# Replacing residues in a nanobody against a YhcH/YjgK/YiaL family protein

Our target is a YhcH/YjgK/YiaL family protein from Alistipes, and the binder is a nanobody, a single antibody domain with three variable loops, CDR1 to CDR3. Every structure and every outcome here is computed: a structure prediction model scores the interface, and nothing has been tested in the lab. Residues are numbered straight along each chain, not by an antibody scheme.

Target: MRFVLLLLLSLTIYSCNNNNISAAYWSEDKLNDWYTKSDWQHKFKAIPSSVTDKREFAIQVQKNPKSWQQALDFLCNNNLRTLAEGTYKITCDGNTFAIVSNYETKDSACFEAHRKYIDLQYVISGREKIKITSLDDVHGIVQPYNDTNDIEFYQTASSWQEIYTDSTQLVFLFPNQVHLPGIKVKDGEYVKKVVIKIPYIQ

Starting design: EVQLVESGGGLVQTGGSLRLSCTASGSLSSFLFMGWYRQVPGTQYELVAGISSSGSTNYEDSVKGRFTISRDNAKNTLYLQMNSLKPEDTGMYYCAGRPSNSEHDSWGQGTQVTVSS

Predicted complex (target, then binder):
């Protein structure tokens, strides 16, 4: 009885210490446990999309926990439906910020990618589709990388995932996830959306 | 919001030419890229020609050598010169682009191009 109890205590201590290891090296079980316990699953009315790159998410939260917490606080502490269109600083240095916009969804557009920032996209009202692909699958440069605006545009892709998004989901797009947002579900529909730009830390 | 207005569409015979114009309510120099999209009713929009912020161009294969995109920042106007037109070029043509301060594209209302055989 006492020997079995000591074994259980040592396993508990070891489990607590694993949180200091880079998420790049976490087992799939540890990664999934972290993901299901994340404040992002519980504190906001929307939860991360099922297509979330869980490992990149965990790595970036570990590297920049203050900016990620302030992004979550922005979503939780504002009446997003009444928030005016515009740009909002989230961190005091302005390196994490939100862009609120309204627009009519369209049938197609060019794929885009970022290098400096992670996109956290949240549809406040309405709905849209997003195509998501990789840098390996895009073809044809329409706009070469613009450093000031942190964006490159591509004409087509050979394959993609397509997801529906609405106010129930948070969509995280890391630099290796090329995306085409704002695709209409139905003609004449409008979306109100917030995009939070969070620095991508190498 | 920057508004885009297209003009120059119409009816033309096969082998003919048209020049489309797109005038912006704001500065064209504030766009990351601009392009001309076409839609045949009931189909997806197709990017036929694009021009980047630095002036580099990109064309859909079926129009390459026949269409030329250009812009005149002084006149605040984007052009599409369409030569050697074919019936398959028939469609609604839209001017669109990404303003540098926006997370979404701006779109015009479109201008009809019809190429008779």
């Amino acid at each position: 009885m006492r020997f079995v109890l000591l074994l259980l205590l040592s396993l508990t201590i070891y489990s607590c210490n694993n949180n200091n290891i880079s998420a790049a090296y976490w087992s799939e079980d540890k990664l999934n446990d972290w993901y299901t316990k994340s404040d992002w699953q519980h504190k906001f009315k929307a939860i991360p999309s099922s297509v979330t790159d869980k490992r990149e998410f965990a790595i970036q939260v570990q590297k920049n926990p203050k900016s990620w917490q302030q992004a979550l606080d922005f979503l939780c502490n504002n009446n997003l439906r009444t928030l005016a269109e515009g740009t909002y600083k989230i961190t005091c240095d302005g390196n994490t910020f939100a862009i609120v916009s309204n627009y009519e969804t369209k049938d197609s557009a060019c794929f885009e990618a970022h290098r400096k920032y992670i996109d956290l996209q949240y549809v406040i009202s309405g709905r849209e589709k997003i195509k998501i692909t990789s840098l390996d699958d895009v073809h044809g440069i329409v706009q070469p990388y613009n450093d000031t605006n942190d964006i490159e545009f591509y004409q087509t892709a050979s394959s993609w995932q397509e997801i529906y998004t609405d106010s129930t989901q948070l969509v995280f797009l890391f630099p290796n996830q090329v995306h085409l947002p704002g695709i209409k579900v139905k003609d004449g529909e409008y979306v109100k959306k917030v995009v939070i730009k969070i620095p991508y830390i190498q | 919001e920057v508004q885009l207005v297209e003009s120059g569409g119409g009816l033309v015979q096969t082998g003919g030419s048209l020049r489309l114009s797109c005038t912006a309510s704001g500065s064209l120099s504030s766009f990351l890229f601009m392009g001309w999209y076409r839609q045949v009713p009931g189909t997806q929009y197709e990017l036929v020609a694009g021009i980047s912020s630095s002036g580099s161009t990109n064309y859909e294969d079926s129009v390459k050598g026949r269409f030329t995109i250009s812009r005149d920042n002084a006149k605040n106007t984007l052009y599409l010169q369409m030569n050697s037109l074919k019936p398959e070029d028939t469609g609604m043509y839209y001017c669109a682009g990404r303003p540098s301060n926006s997370e979404h594209d701006s779109w015009g209302q479109g201008t009809q191009v019809t190429v008779s055989s």

Let us look at how the starting design sits. Its modelled site combines target strands with neighbouring loops. From CDR1, the binder's Leu32 rests on the target's Asn149 and Phe153, while Phe33 lies against Cys110, Val142 and Phe153. In CDR2, Ser53 hydrogen-bonds to Gln143, partly through its backbone, Ser52 leans on the same residue, and Asn58 hydrogen-bonds to Gln155. CDR3 brings charge: Arg98 forms a salt bridge with Glu112 and also covers Phe153, and Glu103 pairs with Lys197, though it sits close to the like-charged Asp119. His104 lies against Tyr103. At the framework edge, Tyr45 makes a backbone hydrogen bond to Asp107, Leu47 meets Val142, and Trp107 covers Lys106. This is our first incumbent.

1. The first design carries S52Y and S53D, both in CDR2. In the incumbent, Ser52 touches the target's Gln143 and Ser53 hydrogen-bonds to it. Against the target, the S52Y, S53D form is predicted to perform worse than the incumbent, which stays. Tyr52 now rests on Val142, while Asp53 has only marginal contact with Gln143 and its hydrogen bonding is gone. Phe33 also loses Cys110 and Phe153, although the binder's Asn101 gains a backbone hydrogen bond to Asn149. The lost bonding to Gln143 probably matters, but the replacements came together and can't be separated.

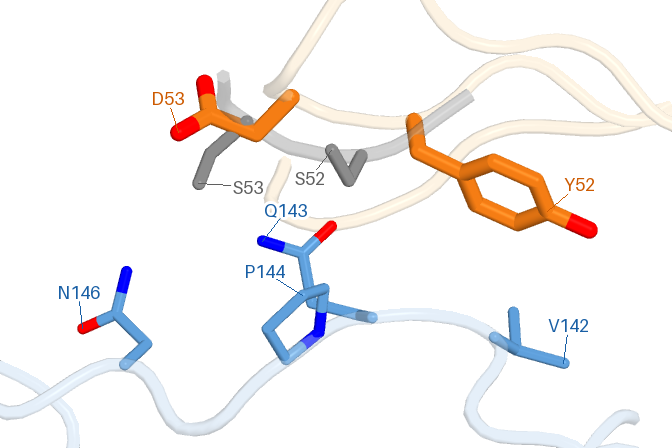
Close-up of S52Y and S53D near the target's Val142, Gln143, Pro144 and Asn146, with the old side chains gray, the new ones orange and the target's residues blue. Each close-up shows one of several predicted models, with close polar atoms joined by dashes; a bond that most other predictions lack is treated as absent in the text.

2. Next come L32N and F33I in CDR1, with S100R in CDR3. Leu32 touches Asn149 and Phe153, Phe33 covers Cys110, Val142 and Phe153, and Ser100 only grazes Asn149. If the binder undergoes L32N, F33I and S100R, its complex with the target is expected to form far less readily, so the incumbent stays. The model finds no binding arrangement it can trust, which leaves no new contacts to read. A plausible factor is that polar Asn and smaller Ile cover the greasy surface less well, but Arg100 may share the blame.

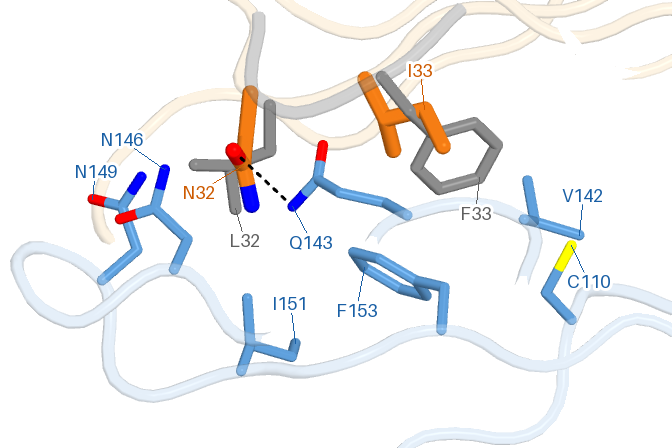
Close-up of L32N and F33I, with the target's Cys110, Val142, Gln143, Asn146, Asn149, Ile151 and Phe153.

3. Here is a single replacement in CDR3, P99R. Pro99 has no steady contact with the target. A change is made to the binder, P99R, and the predicted outcome for binding is essentially no change; the incumbent stays. Arg99 also finds no steady partner, and the one addition is Phe33 touching Gln143. A side chain that meets nothing on the target would be expected to matter little.

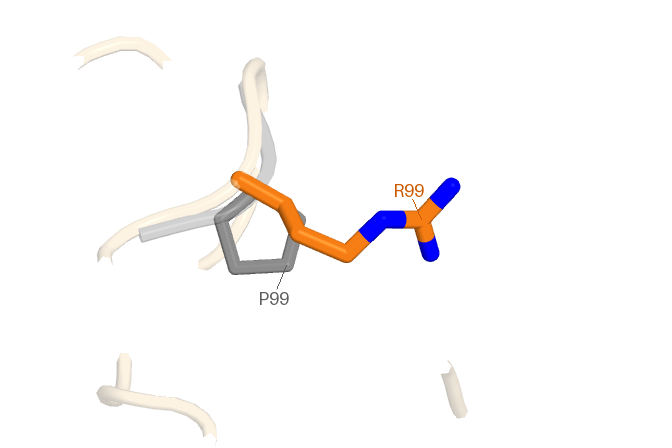
Close-up of P99R, where no target residue is close enough to be drawn.

4. Now R98K, again in CDR3. Arg98 pairs with the target's Glu112 and lies over Phe153. The thing to know about R98K is that it is predicted to weaken the interaction with the target, so the incumbent keeps its Arg. Yet Lys98 retains both the salt bridge and the contact with Phe153, and Leu32 even gains Asn146. The listed contacts don't explain the decline.

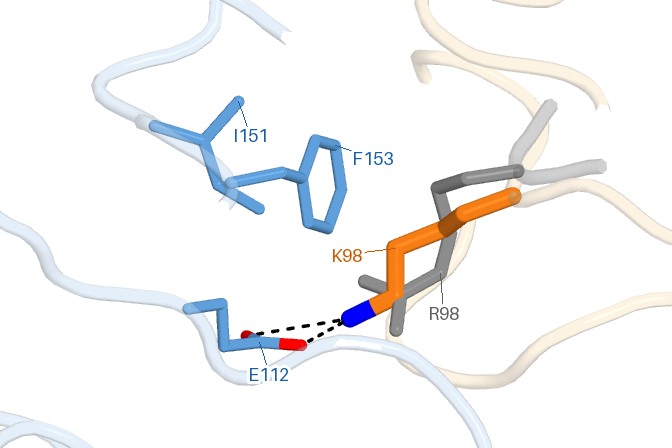
Close-up of R98K beside the target's Glu112, Ile151 and Phe153.

5. This design pairs P99R with N101G, both in CDR3. Neither Pro99 nor Asn101 has a steady target contact beforehand. When you put P99R and N101G into the binder, predicted affinity for the target rises, and both are carried forward in a new incumbent. Gly101 makes a backbone hydrogen bond to Asn149, and neighbouring Ser100 hydrogen-bonds to the same residue; Arg99 still touches nothing steadily. Since P99R alone made no real difference, the gain seems to depend on N101G, perhaps because glycine, with no side chain, is small and flexible.

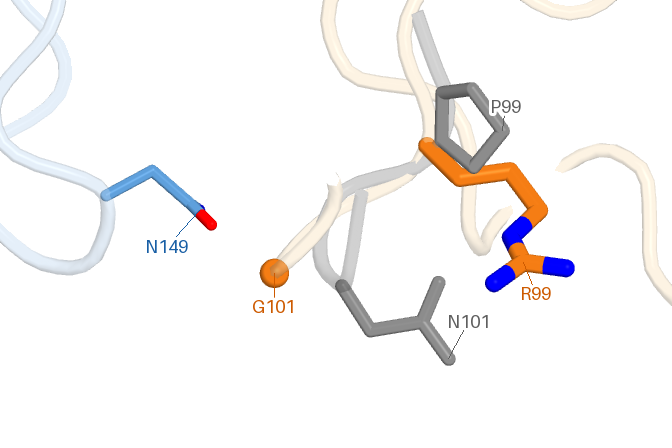
Close-up of N101G and P99R, with the target's Asn149.

6. We take L32K and R98A together. In the current incumbent Leu32 touches Asn149, and Arg98 holds Glu112 and covers Phe153. Against the target, the L32K, R98A form is predicted to perform far worse than the incumbent, which stays. No trustworthy arrangement emerges. Alanine has no charge to offer Glu112, which likely contributes, but the effect of Lys32 can't be told apart from it.

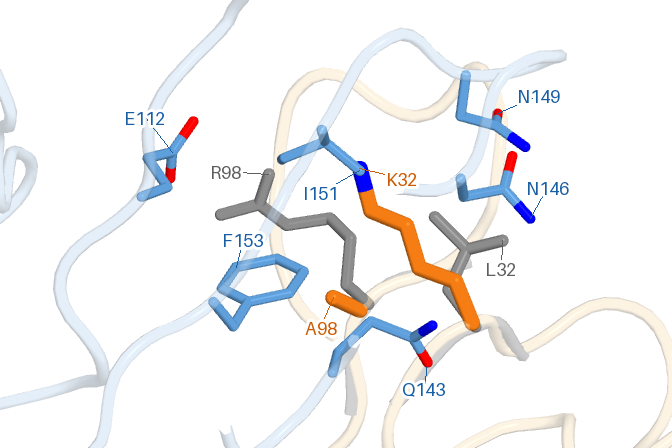
Close-up of L32K and R98A, with the variant laid onto the earlier design's pose, beside the target's Glu112, Gln143, Asn146, Asn149, Ile151 and Phe153.

7. Three replacements arrive here: S52F and N58F in CDR2, and H104V in CDR3. Ser52 touches Gln143, Asn58 touches Val142, and His104 lies against Tyr103. If the binder undergoes S52F, N58F and H104V, its complex with the target is predicted to form much less readily, and the incumbent stays. Phe52 reaches Val142 and Gln143, Phe58 reaches Val142 and Gln155, and Val104 keeps Tyr103. However, Ser53 loses its hydrogen bonding to Gln143, and Phe33 lets go of Phe153. Perhaps the large rings in CDR2 are simply too bulky for this spot, though no single replacement can be blamed.

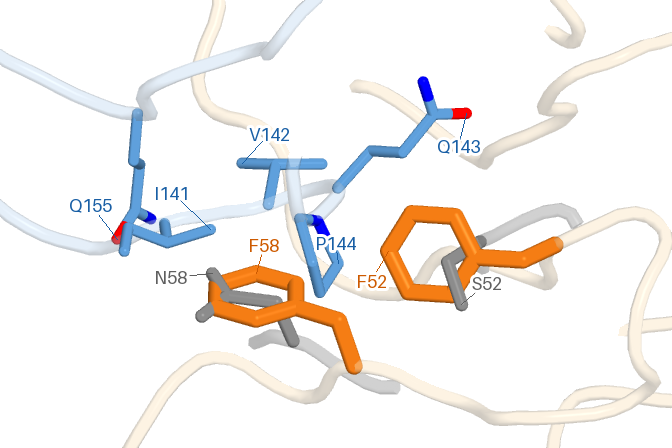
Close-up of S52F and N58F among the target's Ile141, Val142, Gln143, Pro144 and Gln155.

8. Now S52I in CDR2 joins R98N in CDR3. Ser52 touches Gln143, and Arg98 has its salt bridge with Glu112 and its contact with Phe153. A change is made to the binder, S52I with R98N, and the computed outcome for binding is a steep decline; the incumbent stays. Ile52 still meets Gln143 and Asn98 still meets Phe153, but the salt bridge is gone. So are Ser53's hydrogen bonding to Gln143 and Asn58's contact with Val142, while Trp107 gains Ala109. Asparagine carries no charge to pair with Glu112, a likely part of the loss, with Ile52's share unknown.

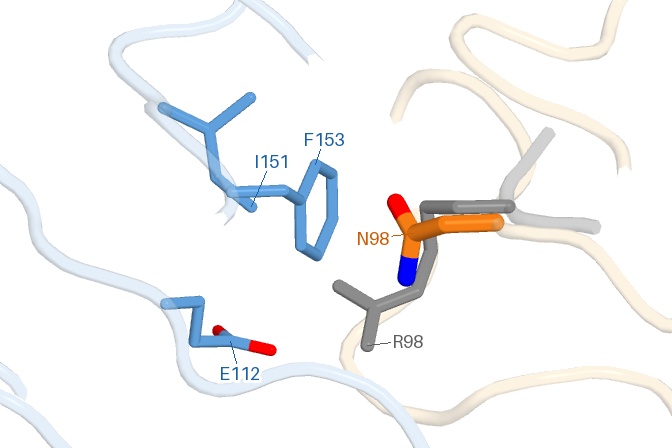
Close-up of R98N near the target's Glu112, Ile151 and Phe153.

9. This design holds N58D, E103S and D105E. Asn58 touches Val142. Glu103 pairs with Lys197 and lies against Ile99 and Val195, though near the like-charged Glu112 and Asp119. Asp105 only just meets Ala109. The thing to know about N58D, E103S and D105E is that together they are predicted to weaken the interaction with the target severely, so the incumbent stays. The model settles on no reliable arrangement. Serine can't replace Glu103's charge opposite Lys197, which may contribute, but the replacements aren't separated.

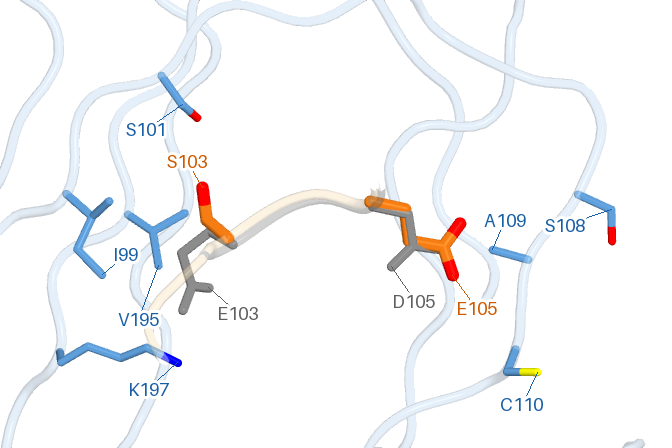
Close-up of E103S and D105E, with the variant laid onto the earlier design's pose, and the target's Ile99, Ser101, Ser108, Ala109, Cys110, Val195 and Lys197.

10. One replacement in CDR2: N58T. Asn58 lies against the target's Val142. When you put N58T into the binder, predicted affinity for the target rises, and Thr58 joins the incumbent. It keeps Val142 and adds contact with Gln155. Threonine's methyl group probably suits Val142 better than asparagine's fully polar end, without adding bulk.

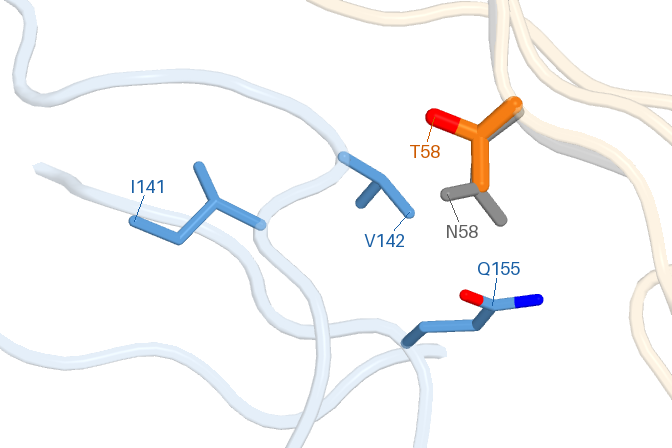
Close-up of N58T beside the target's Ile141, Val142 and Gln155.

11. We now combine L32F in CDR1, S54D in CDR2 and D105F in CDR3. Leu32 touches Asn149, Ser54 has no steady contact, and Asp105 only grazes Ala109. Against the target, the L32F, S54D, D105F form is predicted to perform better than the incumbent, and all three are carried forward. Phe32 spreads over Gln143, Asn149, Ile151 and Phe153, while Phe105 covers Ala109, Cys110 and Phe153. Asp54 still touches nothing steadily. Elsewhere, Tyr37's side chain hydrogen-bonds to the backbone of Ala109, Leu47 meets Val142 and Trp107 meets Ala109. Added aromatic surface against greasy residues is the likely reason, though the shares of the replacements remain unknown.

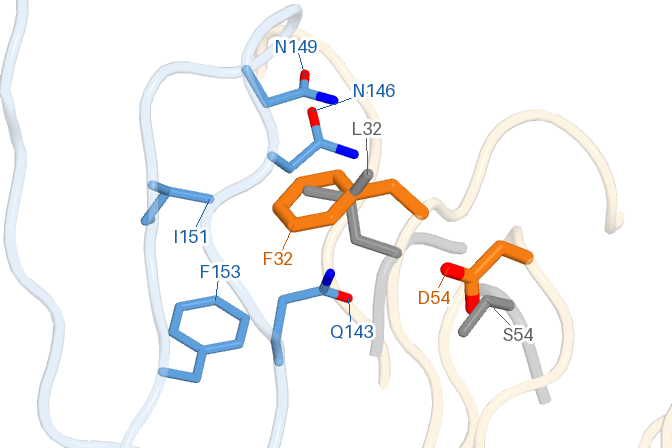
Close-up of L32F and S54D, with the target's Gln143, Asn146, Asn149, Ile151 and Phe153.

12. F33D stands alone in CDR1. Phe33 lies against Cys110, Val142, Gln143 and Phe153. If the binder undergoes F33D, its complex with the target is expected to form far less readily, and the incumbent stays. The predicted arrangement is no longer dependable. Here one replacement carries the whole effect, and the likely reason is that a small, charged side chain is a poor substitute for an aromatic ring on a mostly greasy patch.

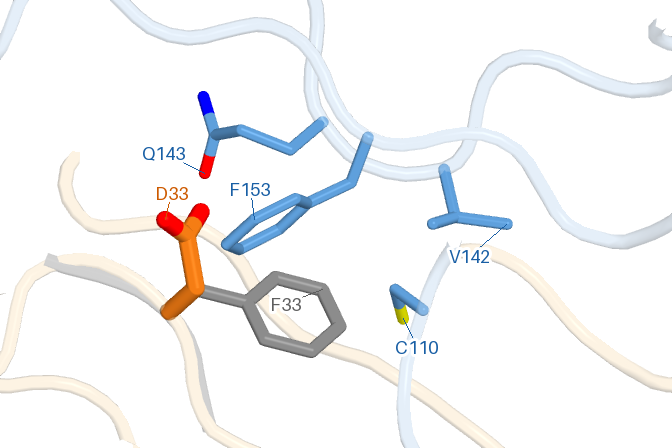
Close-up of F33D, with the variant laid onto the earlier design's pose, and the target's Cys110, Val142, Gln143 and Phe153.

13. At CDR3 position 105 we try F105Y. Phe105 covers Ala109, Cys110 and Phe153. A change is made to the binder, F105Y, and the predicted outcome for binding is a decline; the incumbent keeps Phe105. Tyr105 retains only Ala109. Phe32 loses Gln143, Phe33 loses Cys110, and Tyr37 loses its hydrogen bond to Ala109's backbone, while Thr58's side chain gains one to the backbone of Val142. Tyrosine's added hydroxyl is probably unwelcome in this largely nonpolar spot.

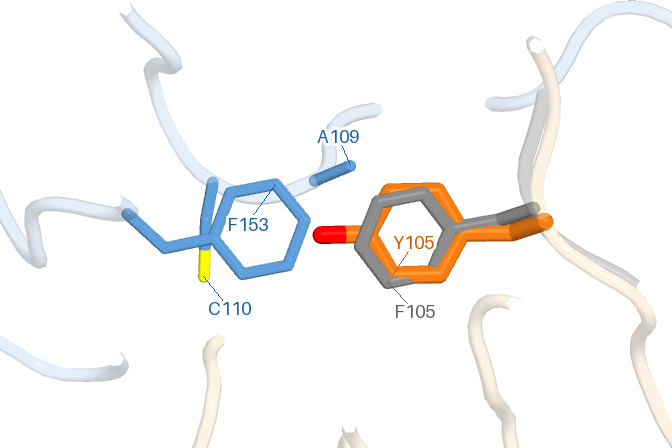
Close-up of F105Y near the target's Ala109, Cys110 and Phe153.

14. The same position takes another residue, F105L. Phe105 again starts on Ala109, Cys110 and Phe153. The thing to know about F105L is that it is predicted to weaken the interaction with the target, so the incumbent stays. Leu105 has no steady target contact, Phe33 loses Cys110 and Gln143, and Tyr37's hydrogen bond to Ala109's backbone disappears. Leucine is greasy but smaller and lacks the ring, which likely leaves this surface uncovered.

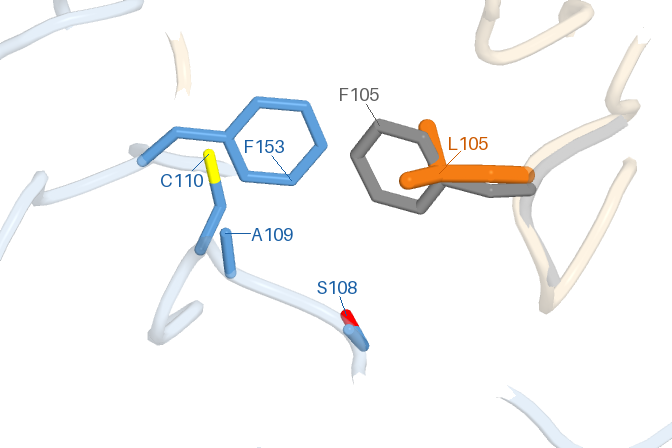
Close-up of F105L beside the target's Ser108, Ala109, Cys110 and Phe153.

15. Finally, S100R and F105P, both in CDR3. Ser100 hydrogen-bonds to Asn149, and Phe105 covers Ala109, Cys110 and Phe153. When you put S100R and F105P into the binder, predicted affinity for the target falls sharply, and the incumbent stays. Arg100 has only a fleeting contact with Asn149, and Pro105 has none that lasts. Gly101's backbone hydrogen bond to Asn149, Tyr37's to Ala109's backbone, and Phe33's contact with Cys110 all vanish. Losing the aromatic ring at 105 probably contributes, but Arg100 can't be excluded.

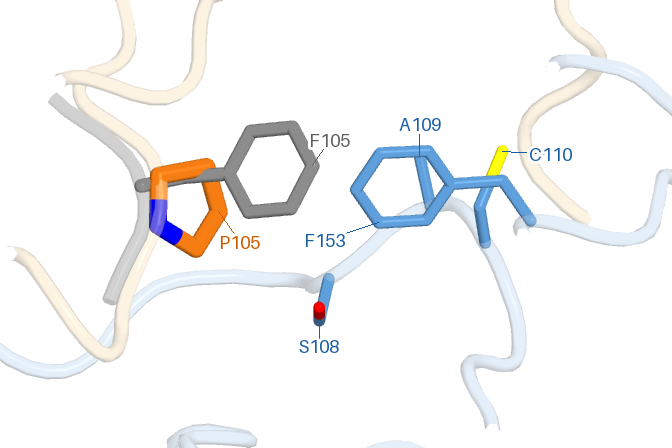
Close-up of F105P, with the target's Ser108, Ala109, Cys110 and Phe153.

So the overall best is the design from paragraph 11, carrying L32F, S54D, N58T, P99R, N101G and D105F. It is predicted to be far better than the starting design, with a confidently modelled interface.

Final design: EVQLVESGGGLVQTGGSLRLSCTASGSLSSFFFMGWYRQVPGTQYELVAGISSDGSTTYEDSVKGRFTISRDNAKNTLYLQMNSLKPEDTGMYYCAGRRSGSEHFSWGQGTQVTVSS

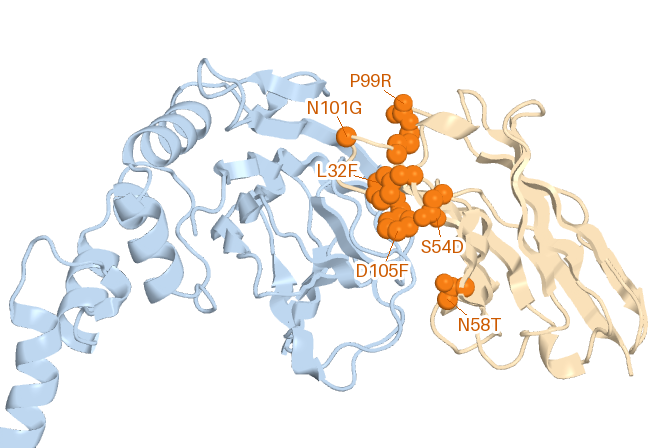
The whole final complex, with the target pale blue, the binder pale orange and the side chains that differ from the start shown as orange spheres.

What, then, does this target want from a binder? The predictions favor aromatic side chains at 32, 33 and 105, over the greasy surface around Cys110, Val142, Ile151 and Phe153. The case is clearest at 33, where Asp alone is ruinous, and at 105, where Tyr and Leu each fall short of Phe. At 32, Phe arrived in company, as did the losing Asn and Lys, so that preference is less certain.

At 98, keep Arg facing Glu112: even Lys is predicted to be worse, for reasons the contacts don't show. At 103, Glu opposite Lys197 looks worth keeping, though its loss was never tried alone. At 58, Thr is favored over Asn; Phe and Asp appeared only in losing combinations.

Around Gln143, small Ser52 and hydrogen-bonding Ser53 seem the safer choice, since every replacement there came in a losing group. Near Asn149, Ser100 and Gly101 are favored, and Arg100 is best avoided, again with the doubt that it never stood alone. Position 99 touches nothing steadily and seems free to vary. Overall, the predictions favor aromatic cover at the center, matched charges beside it, and small residues where the loops run close to Gln143 and Asn149.